Designing a minibinder against a GrpB family protein

The target is a GrpB family protein from Actinomycetes.

Target sequence: MSTVEVVDWSPHWAEQFDEVAAVLREALAGIESAAVEHVGSTSVPGLAAKPILDIDVIVDGDDVPAAITALESVAYVHRGDLGVTGREAFFAPGDPRRHVYVCTAGTTNVRNHLAVRDTLRTHDDLRDAYASVKLALAADPEMDIDTYIAGKSAVLQQVLEGSGEFTAEELATIHRLNEPGPDAVTKR

Starting binder sequence: GKISFSEFMQLAQKFTSQFANEKLKETVELWLLLQFGWDFSDDEDDELSDEEVKAIFKRIERLKKAEQ

The predicted pose of the binder on its target:
């Protein structure tokens, strides 16, 4: 099946987010903890992206059931966490194409989305490096998962360090996960 | 065979539930989201092959063994 193509960043994505978020915020008005955040590549001005919005509805954990009900009241269909702790996925009706999540505040998903977004928004060099690496890896006909992980490791490390949101222990563990093992043989 | 990205993430979550150290479990999930979560989705028909899944799990297994 064909995939959606990456296009130049469009200010219309920010306008579309504002319109979608207005509906969500009205539905969530009874939930004091709720915040609606534009995340992912469409949230970073100047970053080429697939034209699919990513939206996190961030709530305190006790408010998650109420937030799910609120989204269902405006026609979203709850899909469960789909393997991501503290993030509930939804099928979004109609246009624009969008991924909407209800997220427990402070979880790793929220930390990832906000830290990466905020760092790329404020570091044009990292934004451009991130985009260039992704495009180069997508164009590689010999791509395998070890090449993919290795290719992204340097730019991701810089983004994580630039964010200031991660401990030395977290960074060290991520570094170890990015390294190929002895059995991930480098062909010579 | 291939599996969808959400099927892969669910499989990975079941594996990481075996970690005794909650910080390591959370950091592995963070790593998966950093490396893959921005670029992969079921809505875009992204899939992983058995070989790709094995390569990712070798890294997670290596970290789990070091936990002991």
């Amino acid at each position: 099946m064909s995939t959606v193509e990456v296009v130049d960043w469009s200010p219309h994505w920010a306008e579309q987010f504002d319109e979608v978020a207005a509906v969500l915020r009205e539905a969530l008005a009874g939930i004091e903890s709720a915040a609606v955040e534009h995340v992912g590549s469409t949230s970073v001005p100047g970053l080429a992206a697939k034209p699919i919005l990513d939206i996190d509805v961030i709530v305190d954990g006790d408010d998650v059931p109420a937030a799910i009900t609120a989204l269902e009241s405006v026609a979203y269909v709850h899909r469960g966490d789909l393997g991501v702790t503290g993030r509930e996925a939804f099928f979004a009706p109609g246009d624009p194409r969008r991924h909407v999540y209800v997220c427990t505040a402070g979880t790793t998903n929220v930390r990832n989305h906000l830290a990466v977004r905020d760092t790329l928004r404020t570091h044009d060099d990292l934004r451009d490096a991130y985009a260039s690496v992704k495009l180069a890896l997508a164009a590689d006909p010999e791509m395998d998962i070890d090449t993919y992980i290795a290719g992204k490791s340097a730019v991701l490390q810089q983004v994580l360090e630039g964010s200031g949101e991660f401990t030395a222990e977290e960074l060290a563990t991520i570094h170890r996960l990015n390294e190929p093992g002895p059995d991930a043989v480098t062909k010579r | 065979g291939k599996i969808s990205f959400s099927e892969f993430m669910q499989l990975a979550q079941k594996f990481t539930s075996q970690f005794a150290n909650e910080k390591l479990k959370e950091t592995v999930e963070l790593w998966l989201l950093l490396q893959f979560g921005w670029d992969f989705s079921d809505d875009e028909d992204d899939e992983l092959s058995d070989e790709e899944v094995k390569a990712i799990f070798k890294r997670i297994e290596r970290l789990k063994k070091a936990e002991q």

Every structure and binding effect described here is inferred by computation, and none has been observed in an experiment.

Trial 1. What happens when the starting binder takes p.Trp31Phe, p.Leu33Ser, p.Ser41Asn and p.Arg62Glu? In its second helix, Trp31 lies against target Ile149, Ile174 and Leu177 and hydrogen-bonds to Asn178, while Leu33 meets target Val84 and Asn109. Loop residue Ser41 grazes target His99, and third-helix Arg62 bonds to the target backbone at Arg176 and Glu179.

Result: Predicted affinity falls sharply, so the starting design remains the current lead. Binder Phe31 loses the hydrogen bond and target Ile174, Ser33 trades packing for polar bonds, and Glu62 holds nothing steadily. These losses plausibly outweigh Asn41 settling against target His99.

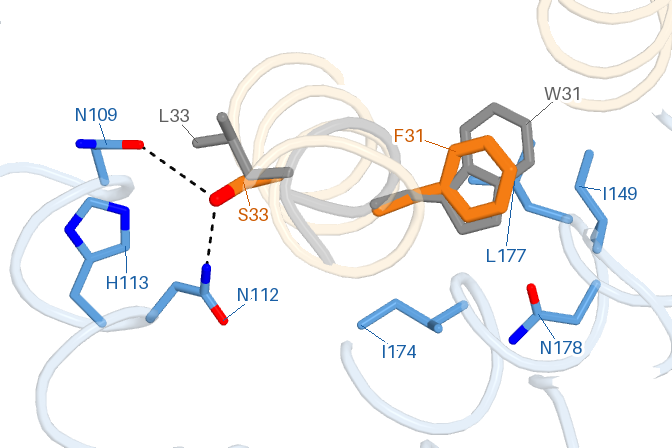
The site of p.Trp31Phe and p.Leu33Ser, with old side chains gray, new ones orange, and target residues including Asn109, Ile174 and Asn178 blue. Throughout, dashed lines are the polar contacts of just the one model drawn; the description keeps to bonds found in a majority of the models.

Trial 2. How do p.Ser6Gln, p.Gln35Ile, p.Ile56Val and p.Arg59Lys fare? The binder's first-helix Ser6 touches target Leu82, and second-helix Gln35 hydrogen-bonds to target Asn178 and the Ile149 backbone. In the third helix, Ile56 meets target Ile145 and Arg59 pairs with target Asp146.

Result: This design is far inferior by the score. Binder Lys59 keeps the salt bridge and Gln6 adds a bond to target Arg79. Likelier causes are Ile35, which has no side-chain hydrogen bonding, and the shorter Val56, which hardly reaches target Ile145.

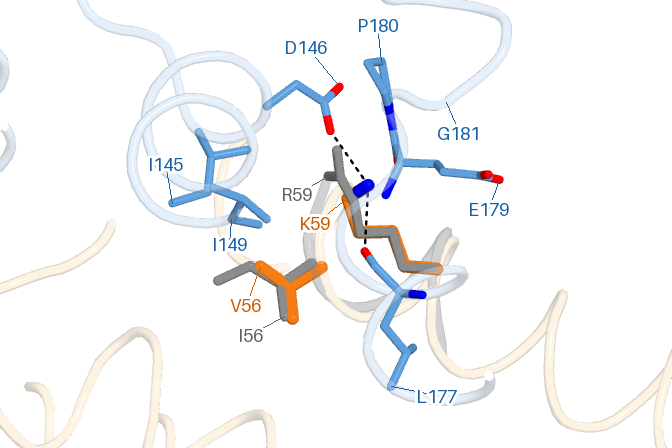
Substitutions p.Arg59Lys and p.Ile56Val beside target Ile145, Asp146 and Leu177.

Trial 3. What of p.Gln10Tyr, p.Gln35Val and p.Lys58Arg? Binder Gln10, in the first helix, rests on target Leu82 and Gly83. Gln35 adds packing on target Leu156 to its hydrogen bonds, and third-helix Lys58 skims target Asp183.

Result: The variant is less likely to bind, by the model. Binder Tyr10 keeps the same partners and Arg58 meets target Ala184, but Val35 loses target Ile149, Leu156 and Asn178. That site seems to prefer glutamine's reach and polar tip.

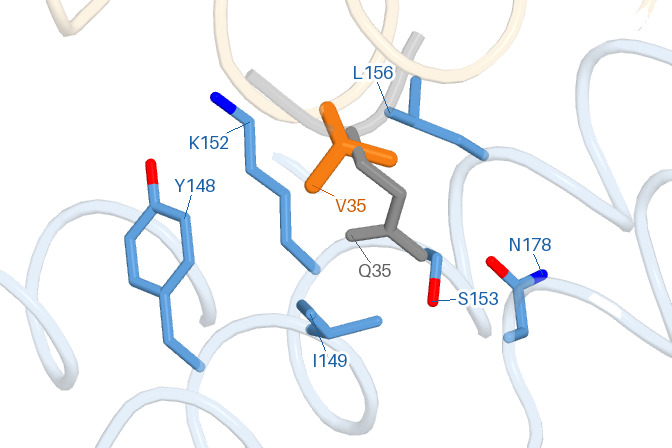
Substitution p.Gln35Val among target Tyr148, Ile149, Leu156 and Asn178.

Trial 4. Where do p.Leu30Phe, p.Leu33Arg and p.Ile60Val take the design? In the binder's second helix, Leu30 contacts target Asn112, Phe166 and Ile174, and Leu33 contacts target Val84 and Asn109. Third-helix Ile60 brushes target Leu177.

Result: Predicted affinity falls. Binder Phe30 also reaches target Leu160, Arg33 bonds to target His113, and Val60 changes little. Nearby, however, binder Glu29 and Trp31 lose contacts, so the larger side chains may unsettle the helix's fit.

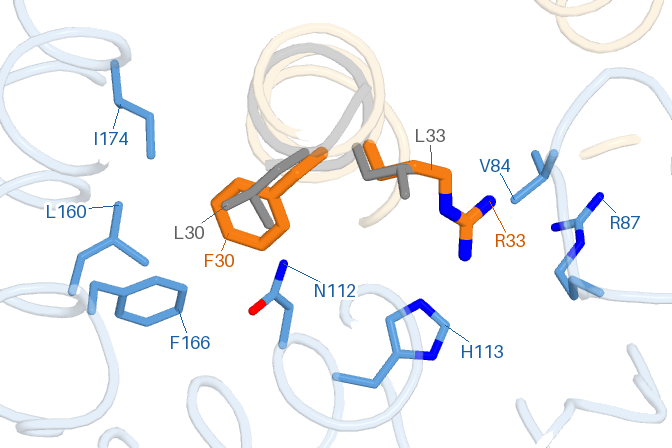
Substitutions p.Leu30Phe and p.Leu33Arg near target Val84, His113 and Phe166.

Trial 5. What follows from p.Leu33Arg, p.Leu34Ile, p.Asp39Asn and p.Ile56Arg? Binder Leu33 meets target Val84, and its neighbor Leu34 meets target Asn112 and Leu160. Loop residue Asp39 forms salt bridges with target Lys134 and Lys152, and Ile56 covers target Ile145.

Result: By the score, the design is much inferior. The binder shifts, bringing Ile34 to target Leu156, Asn39 to target His113 and Arg56 to target Ile149, while Arg33 stays on target Val84. Removing the charge that paired with the lysines may contribute, though the movement obscures individual effects.

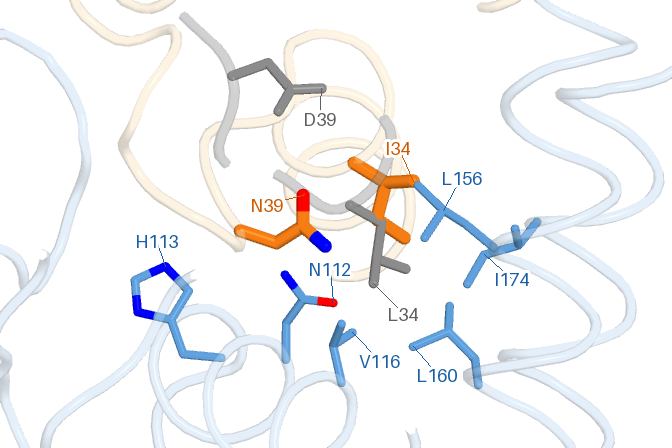
Substitutions p.Asp39Asn and p.Leu34Ile near target His113 and Leu156, with the old binder laid onto the new pose.

Trial 6. What do p.Trp38Asn, p.Asp43Gln and p.Ile56Tyr do? In the binder's loop, Trp38 nestles among target Gly40, Ser41, Val116, Leu120 and Tyr130, and Asp43 bonds to target Arg97 and His99. Ile56 sits on target Ile145.

Result: Predicted affinity is about unchanged, and the current lead stays. Neither binder Asn38 nor Gln43 keeps a stable contact, and Tyr56 moves to target Ile149. The binder repositions and its Leu34 finds new hydrophobic partners, which may compensate, but the contacts do not fully explain this tolerance.

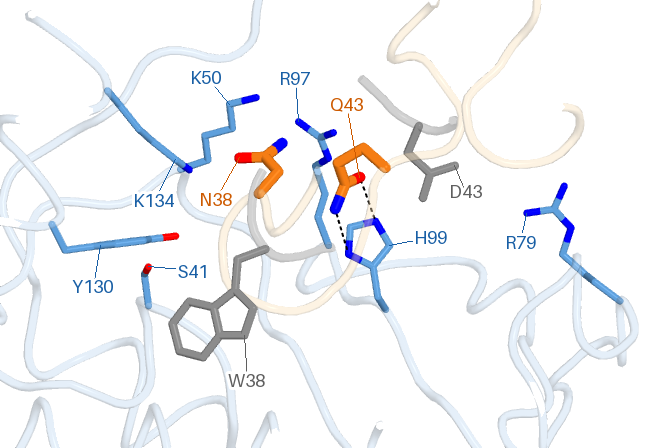
Substitutions p.Trp38Asn and p.Asp43Gln with target Arg97, His99 and Tyr130.

Trial 7. How does the binder respond to p.Phe36Tyr, p.Ala55Gln and p.Leu63Ala? Its second-helix Phe36 lies against target Ile145, Tyr148 and Ile149. In the third helix, Ala55 touches target Ile145 and Leu63 touches target Thr173 and Leu177.

Result: The model finds binding much less likely. Binder Gln55 keeps its partner, but Tyr36 only grazes target Ile149 and Ala63 loses target Thr173. The added hydroxyl probably suits this hydrophobic patch poorly, and alanine covers less surface.

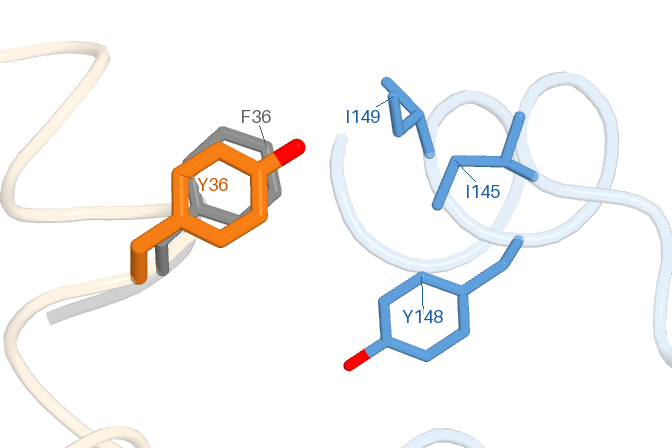
Substitution p.Phe36Tyr beside target Ile145, Tyr148 and Ile149.

Trial 8. What comes of p.Leu34Thr, p.Phe40Gly, p.Asp42Tyr and p.Glu52Asp? Binder Leu34 contacts target Asn112 and Leu160. In the loop, Phe40 leans on target Tyr148 and Asp42 skims target Arg79. Third-helix Glu52 meets target Ile145.

Result: Predicted affinity rises, and all four substitutions enter the current lead. Binder Thr34 hydrogen-bonds to target Asn112 while packing against Leu156 and Leu160, a good match for a partly polar site. Binder Gly40 bonds through its backbone to target Lys50, Tyr42 meets target Met1 and Tyr148, and Asp52 keeps its partner. Binder Trp38 also gains target Asn112 and His113. Glycine may let the loop settle better, but no substitution can claim the gain alone.

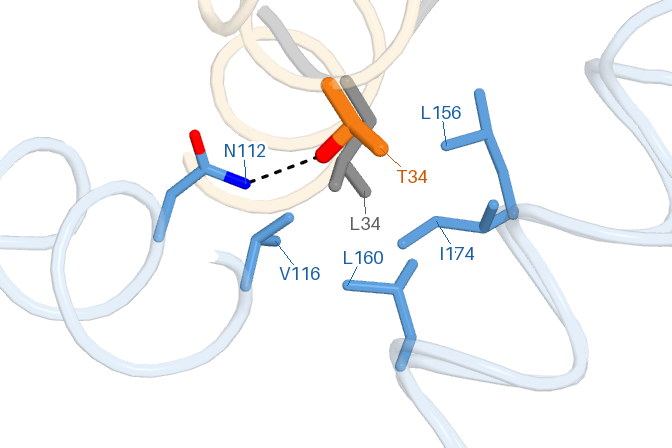
Substitution p.Leu34Thr among target Asn112, Leu156 and Leu160.

Trial 9. What about p.Glu26Thr, p.Ala55Gly and p.Arg59Gln? The binder's second-helix Glu26 now only brushes target Thr108. Ala55 touches target Ile145, while Arg59 pairs with target Asp146 and lies on Ile149.

Result: The design is inferior by the score. Binder Thr26 stays peripheral, Gly55 loses most of its packing, and Gln59 keeps bonds to the target backbone but no salt bridge. Binder Lys58 picks up target Asp146, apparently without making up the loss. Glycine may also weaken the helix.

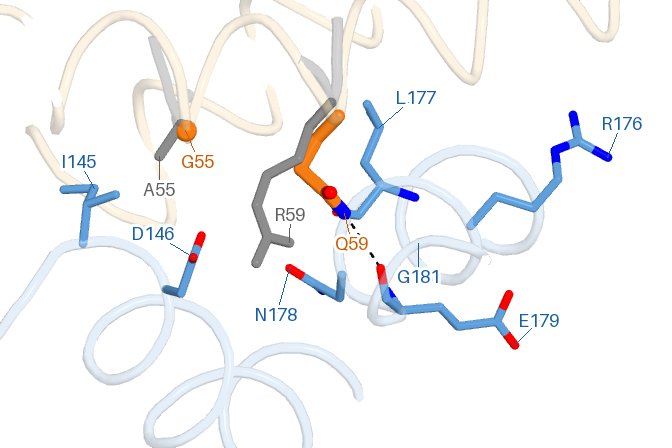
Substitutions p.Arg59Gln and p.Ala55Gly near target Ile145, Asp146 and Leu177.

Trial 10. How do p.Gly1Gln, p.Gln13Arg and p.Ala66Glu play out? Binder Gly1, at the chain's start, and Ala66, late in the third helix, have no lasting target contacts. First-helix Gln13 touches target Gly83 and bonds to Thr85.

Result: This design is more likely to bind, by the model, and becomes the current lead with all three substitutions. Binder Arg13 keeps those contacts and adds a salt bridge to target Asp81, Glu66 pairs with target Arg176, and Gln1 stays free. Complementary charges at the rim are the likely benefit.

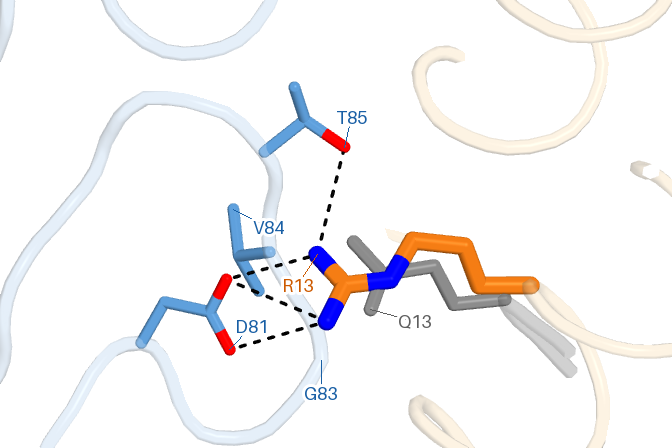
Substitution p.Gln13Arg beside target Asp81, Gly83 and Thr85.

Trial 11. What happens with p.Ser6Lys, p.Arg13Glu, p.Lys23Ala and p.Gly40Glu? Binder Ser6 touches target Leu82, and Arg13 pairs with target Asp81. Second-helix Lys23 pairs with target Glu170 but sits near Arg111, and Gly40 bonds to target Lys50.

Result: Predicted affinity falls. Binder Glu13 and Ala23 lose the salt bridges, while Lys6 approaches target Arg79 and Glu40 approaches target Asp54. Replacing attraction with repulsion probably accounts for the decline.

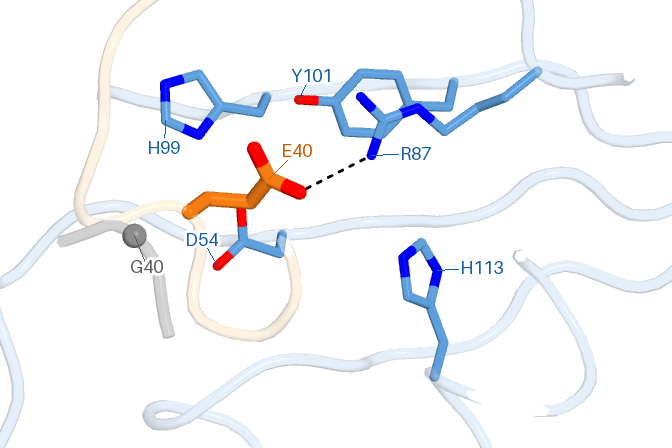
Substitution p.Gly40Glu near target Asp54, Arg87 and His99.

Trial 12. How do p.Glu29Asp, p.Ala55Phe and p.Ile56Thr compare? The binder's second-helix Glu29 rests on target Val84 and hydrogen-bonds to Thr85. Binder Ala55 and Ile56 both touch target Ile145.

Result: The variant is far inferior by the score. Binder Asp29 loses target Thr85, Phe55 lies on target Asp146 and Ile149, and Thr56 disengages. Binder Trp31 and Gln35 both lose packing on target Ile149, suggesting that the new ring crowds them out.

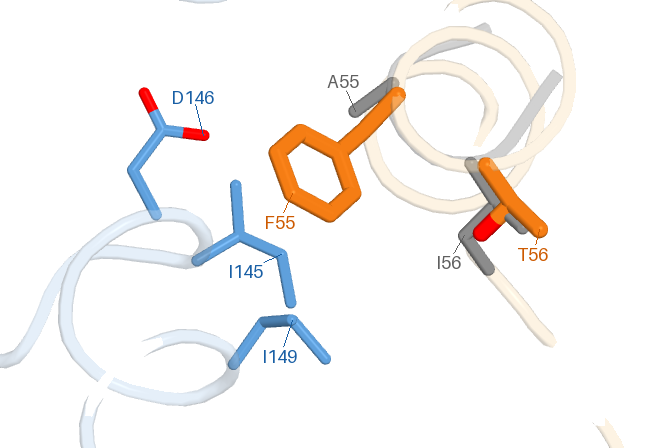
Substitutions p.Ala55Phe and p.Ile56Thr beside target Ile145, Asp146 and Ile149.

Trial 13. What do p.Glu29Ala, p.Asp39Gln, p.Leu63Met and p.Glu66Ile bring? Binder Glu29 bonds to target Thr85, and Asp39 engages target Tyr130, Lys134 and Lys152. Leu63 meets target Thr173 and Leu177, and Glu66 pairs with target Arg176.

Result: Binding becomes less likely, by the model. Binder Ala29 disengages, Gln39 turns to target Gly40 and Asp54, Met63 keeps target Leu177, and Ile66 merely grazes target Arg176. The lost salt bridges are a plausible cause.

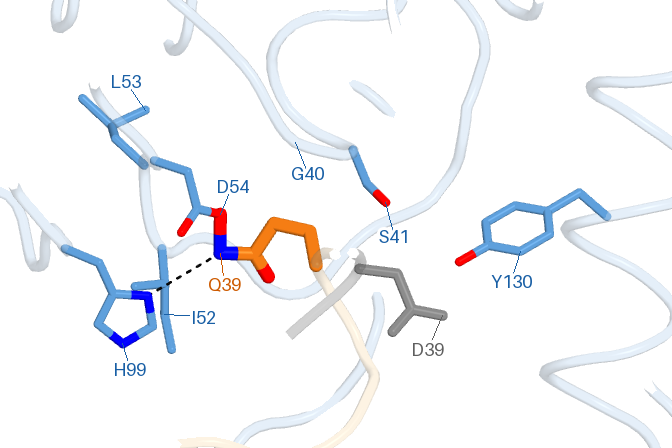
Substitution p.Asp39Gln among target Gly40, Asp54 and Tyr130.

Trial 14. Where do p.Leu24Asn, p.Glu29Leu and p.Lys58Arg lead? In the binder's second helix, Leu24 touches target Thr173 and Glu29 bonds to target Thr85. Binder Lys58 has no regular partner.

Result: The design is level by the score, and the current lead is kept. Binder Asn24 loosens its contact, Arg58 stays free, and Leu29 packs against target Thr108. The bonds to target Thr85 thus seem dispensable, at least when packing replaces them.

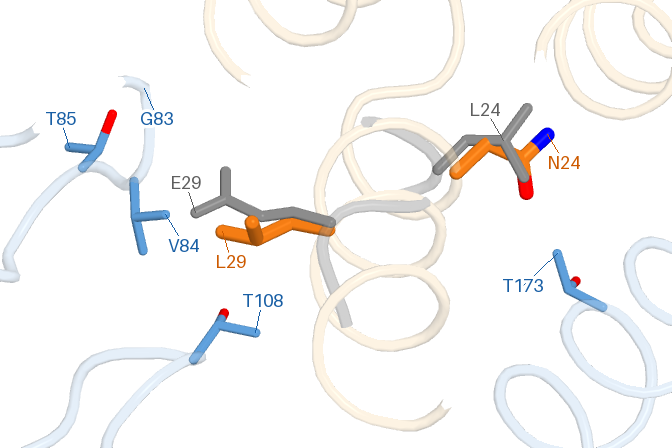
Substitutions p.Glu29Leu and p.Leu24Asn near target Thr85, Thr108 and Thr173.

Trial 15. What follows from p.Trp31His, p.Trp38Leu, p.Asp39Trp and p.Ser41Tyr? Binder Trp31 contacts target Ile149, Ile174 and Leu177, and Trp38 fills the pocket around target His113 and Val116. Asp39 pairs with target Lys152, and Ser41 bonds to target Tyr148.

Result: Predicted affinity falls steeply. Binder Trp39 takes over much of the pocket, Leu38 moves toward target Asp54, and Tyr41 lies on target Ala138 and Tyr148. The loop's rearrangement and lost salt bridge may be costly, as may binder His31 letting go of target Ile149.

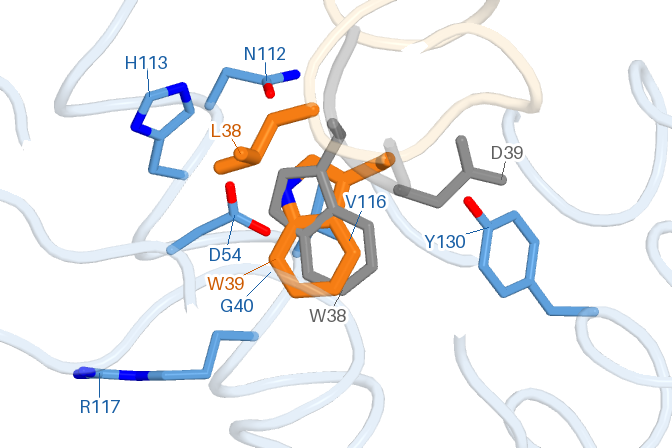
Substitutions p.Trp38Leu and p.Asp39Trp near target Asp54, His113 and Val116.

Trial 16. How do p.Glu26His, p.Thr27Asp, p.Gln35Ile and p.Ile56Leu fare? Binder Glu26 brushes target Thr108, and neighboring Thr27 meets target Glu170, Thr173 and Ile174. Gln35 bonds to target Ile149 and Asn178, and Ile56 touches target Ile145.

Result: By the score, this one is inferior. Binder His26 is free and Leu56 keeps its partner. Binder Asp27 bonds to target Thr173 but faces the like-charged Glu170, and Ile35 again forfeits glutamine's side-chain bonds. Either could explain the drop.

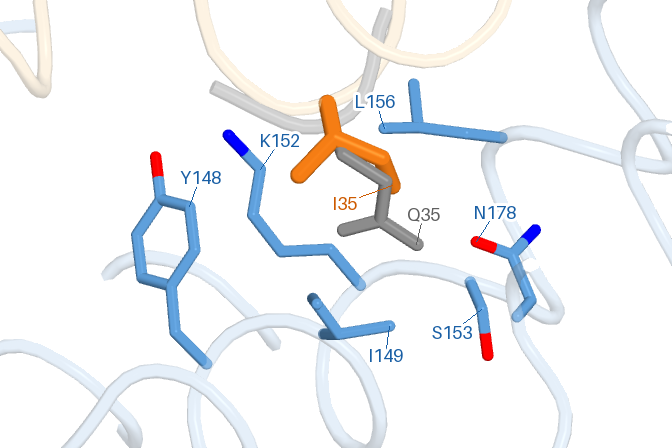
Substitution p.Gln35Ile among target Ile149, Lys152 and Asn178.

Trial 17. What comes of p.Phe36Leu, p.Ser41Glu, p.Asp52Ser and p.Glu66Leu? Binder Phe36 contacts target Ile145, Tyr148 and Ile149, and Ser41 bonds to target Tyr148. Asp52 touches target Ile145, and Glu66 pairs with target Arg176.

Result: The design is much less likely to bind, by the model. Binder Glu41 gains a salt bridge to target Lys152 and Ser52 keeps its contact. Those are probably outweighed by Leu36 losing target Tyr148 and Leu66 losing its charge pair.

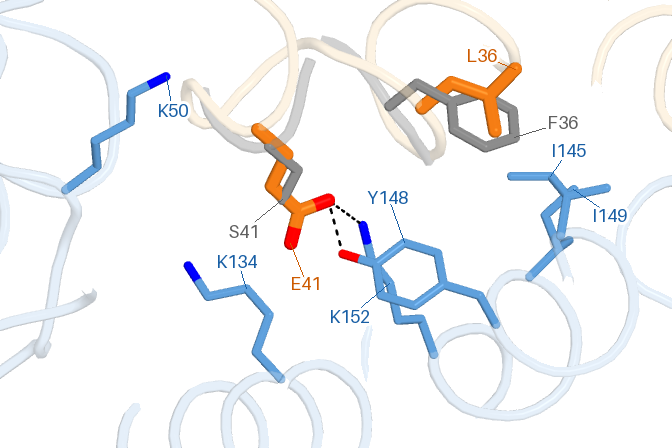
Substitutions p.Ser41Glu and p.Phe36Leu near target Ile145, Tyr148 and Lys152.

Trial 18. What happens with p.Glu44Met, p.Asp45Gly and p.Leu63Pro? In the binder's loop, Glu44 engages target Leu82, Arg87 and Tyr101, and Asp45 pairs with target Arg79. Leu63 rests on target Thr173 and Leu177.

Result: Predicted affinity falls. Binder Met44 keeps only target Leu82, Gly45 disengages, and Pro63 just skims target Arg176. Removing the acids breaks their salt bridges, and proline probably distorts the helix.

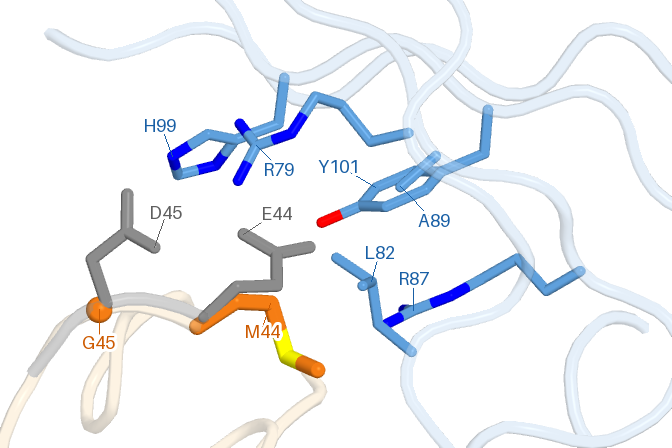
Substitutions p.Glu44Met and p.Asp45Gly near target Arg79, Arg87 and Tyr101.

The best design overall comes from trial 10. It carries p.Gly1Gln, p.Gln13Arg, p.Leu34Thr, p.Phe40Gly, p.Asp42Tyr, p.Glu52Asp and p.Ala66Glu, is superior to the start by the score, and has a confidently predicted interface.

Final binder sequence: QKISFSEFMQLARKFTSQFANEKLKETVELWLLTQFGWDGSYDEDDELSDEDVKAIFKRIERLKKEEQ

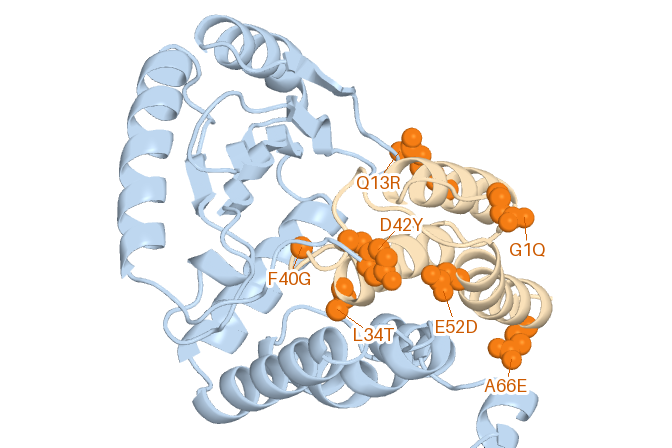
The whole final complex, with the target pale blue, the binder pale orange and side chains that differ from the start as orange spheres.

What does this target want from a binder? Since substitutions always came in groups, each preference is an inference. The predictions favor binder Trp31 and Phe36, supported by a small Ala55 and hydrophobic Leu63, over the surface formed by target Ile145, Tyr148, Ile149, Ile174 and Leu177. They favor a long polar side chain, glutamine, at binder position 35 and leucine at 33. Thr34, Gly40 and Tyr42 do well together. Binder Trp38 and Glu29 make good contacts, yet each was replaced in one combination without a predicted loss.

Around this core, the predictions favor matched charges: binder Arg13 with target Asp81, Asp39 with target Lys152, Glu44 with target Arg87, Asp45 with target Arg79, Arg59 with target Asp146, and Glu66 with target Arg176. They disfavor branched hydrophobic residues at binder position 35, a bulky ring at 55, glycine or proline in the third helix, and like charges facing target Asp54, Arg79 or Glu170.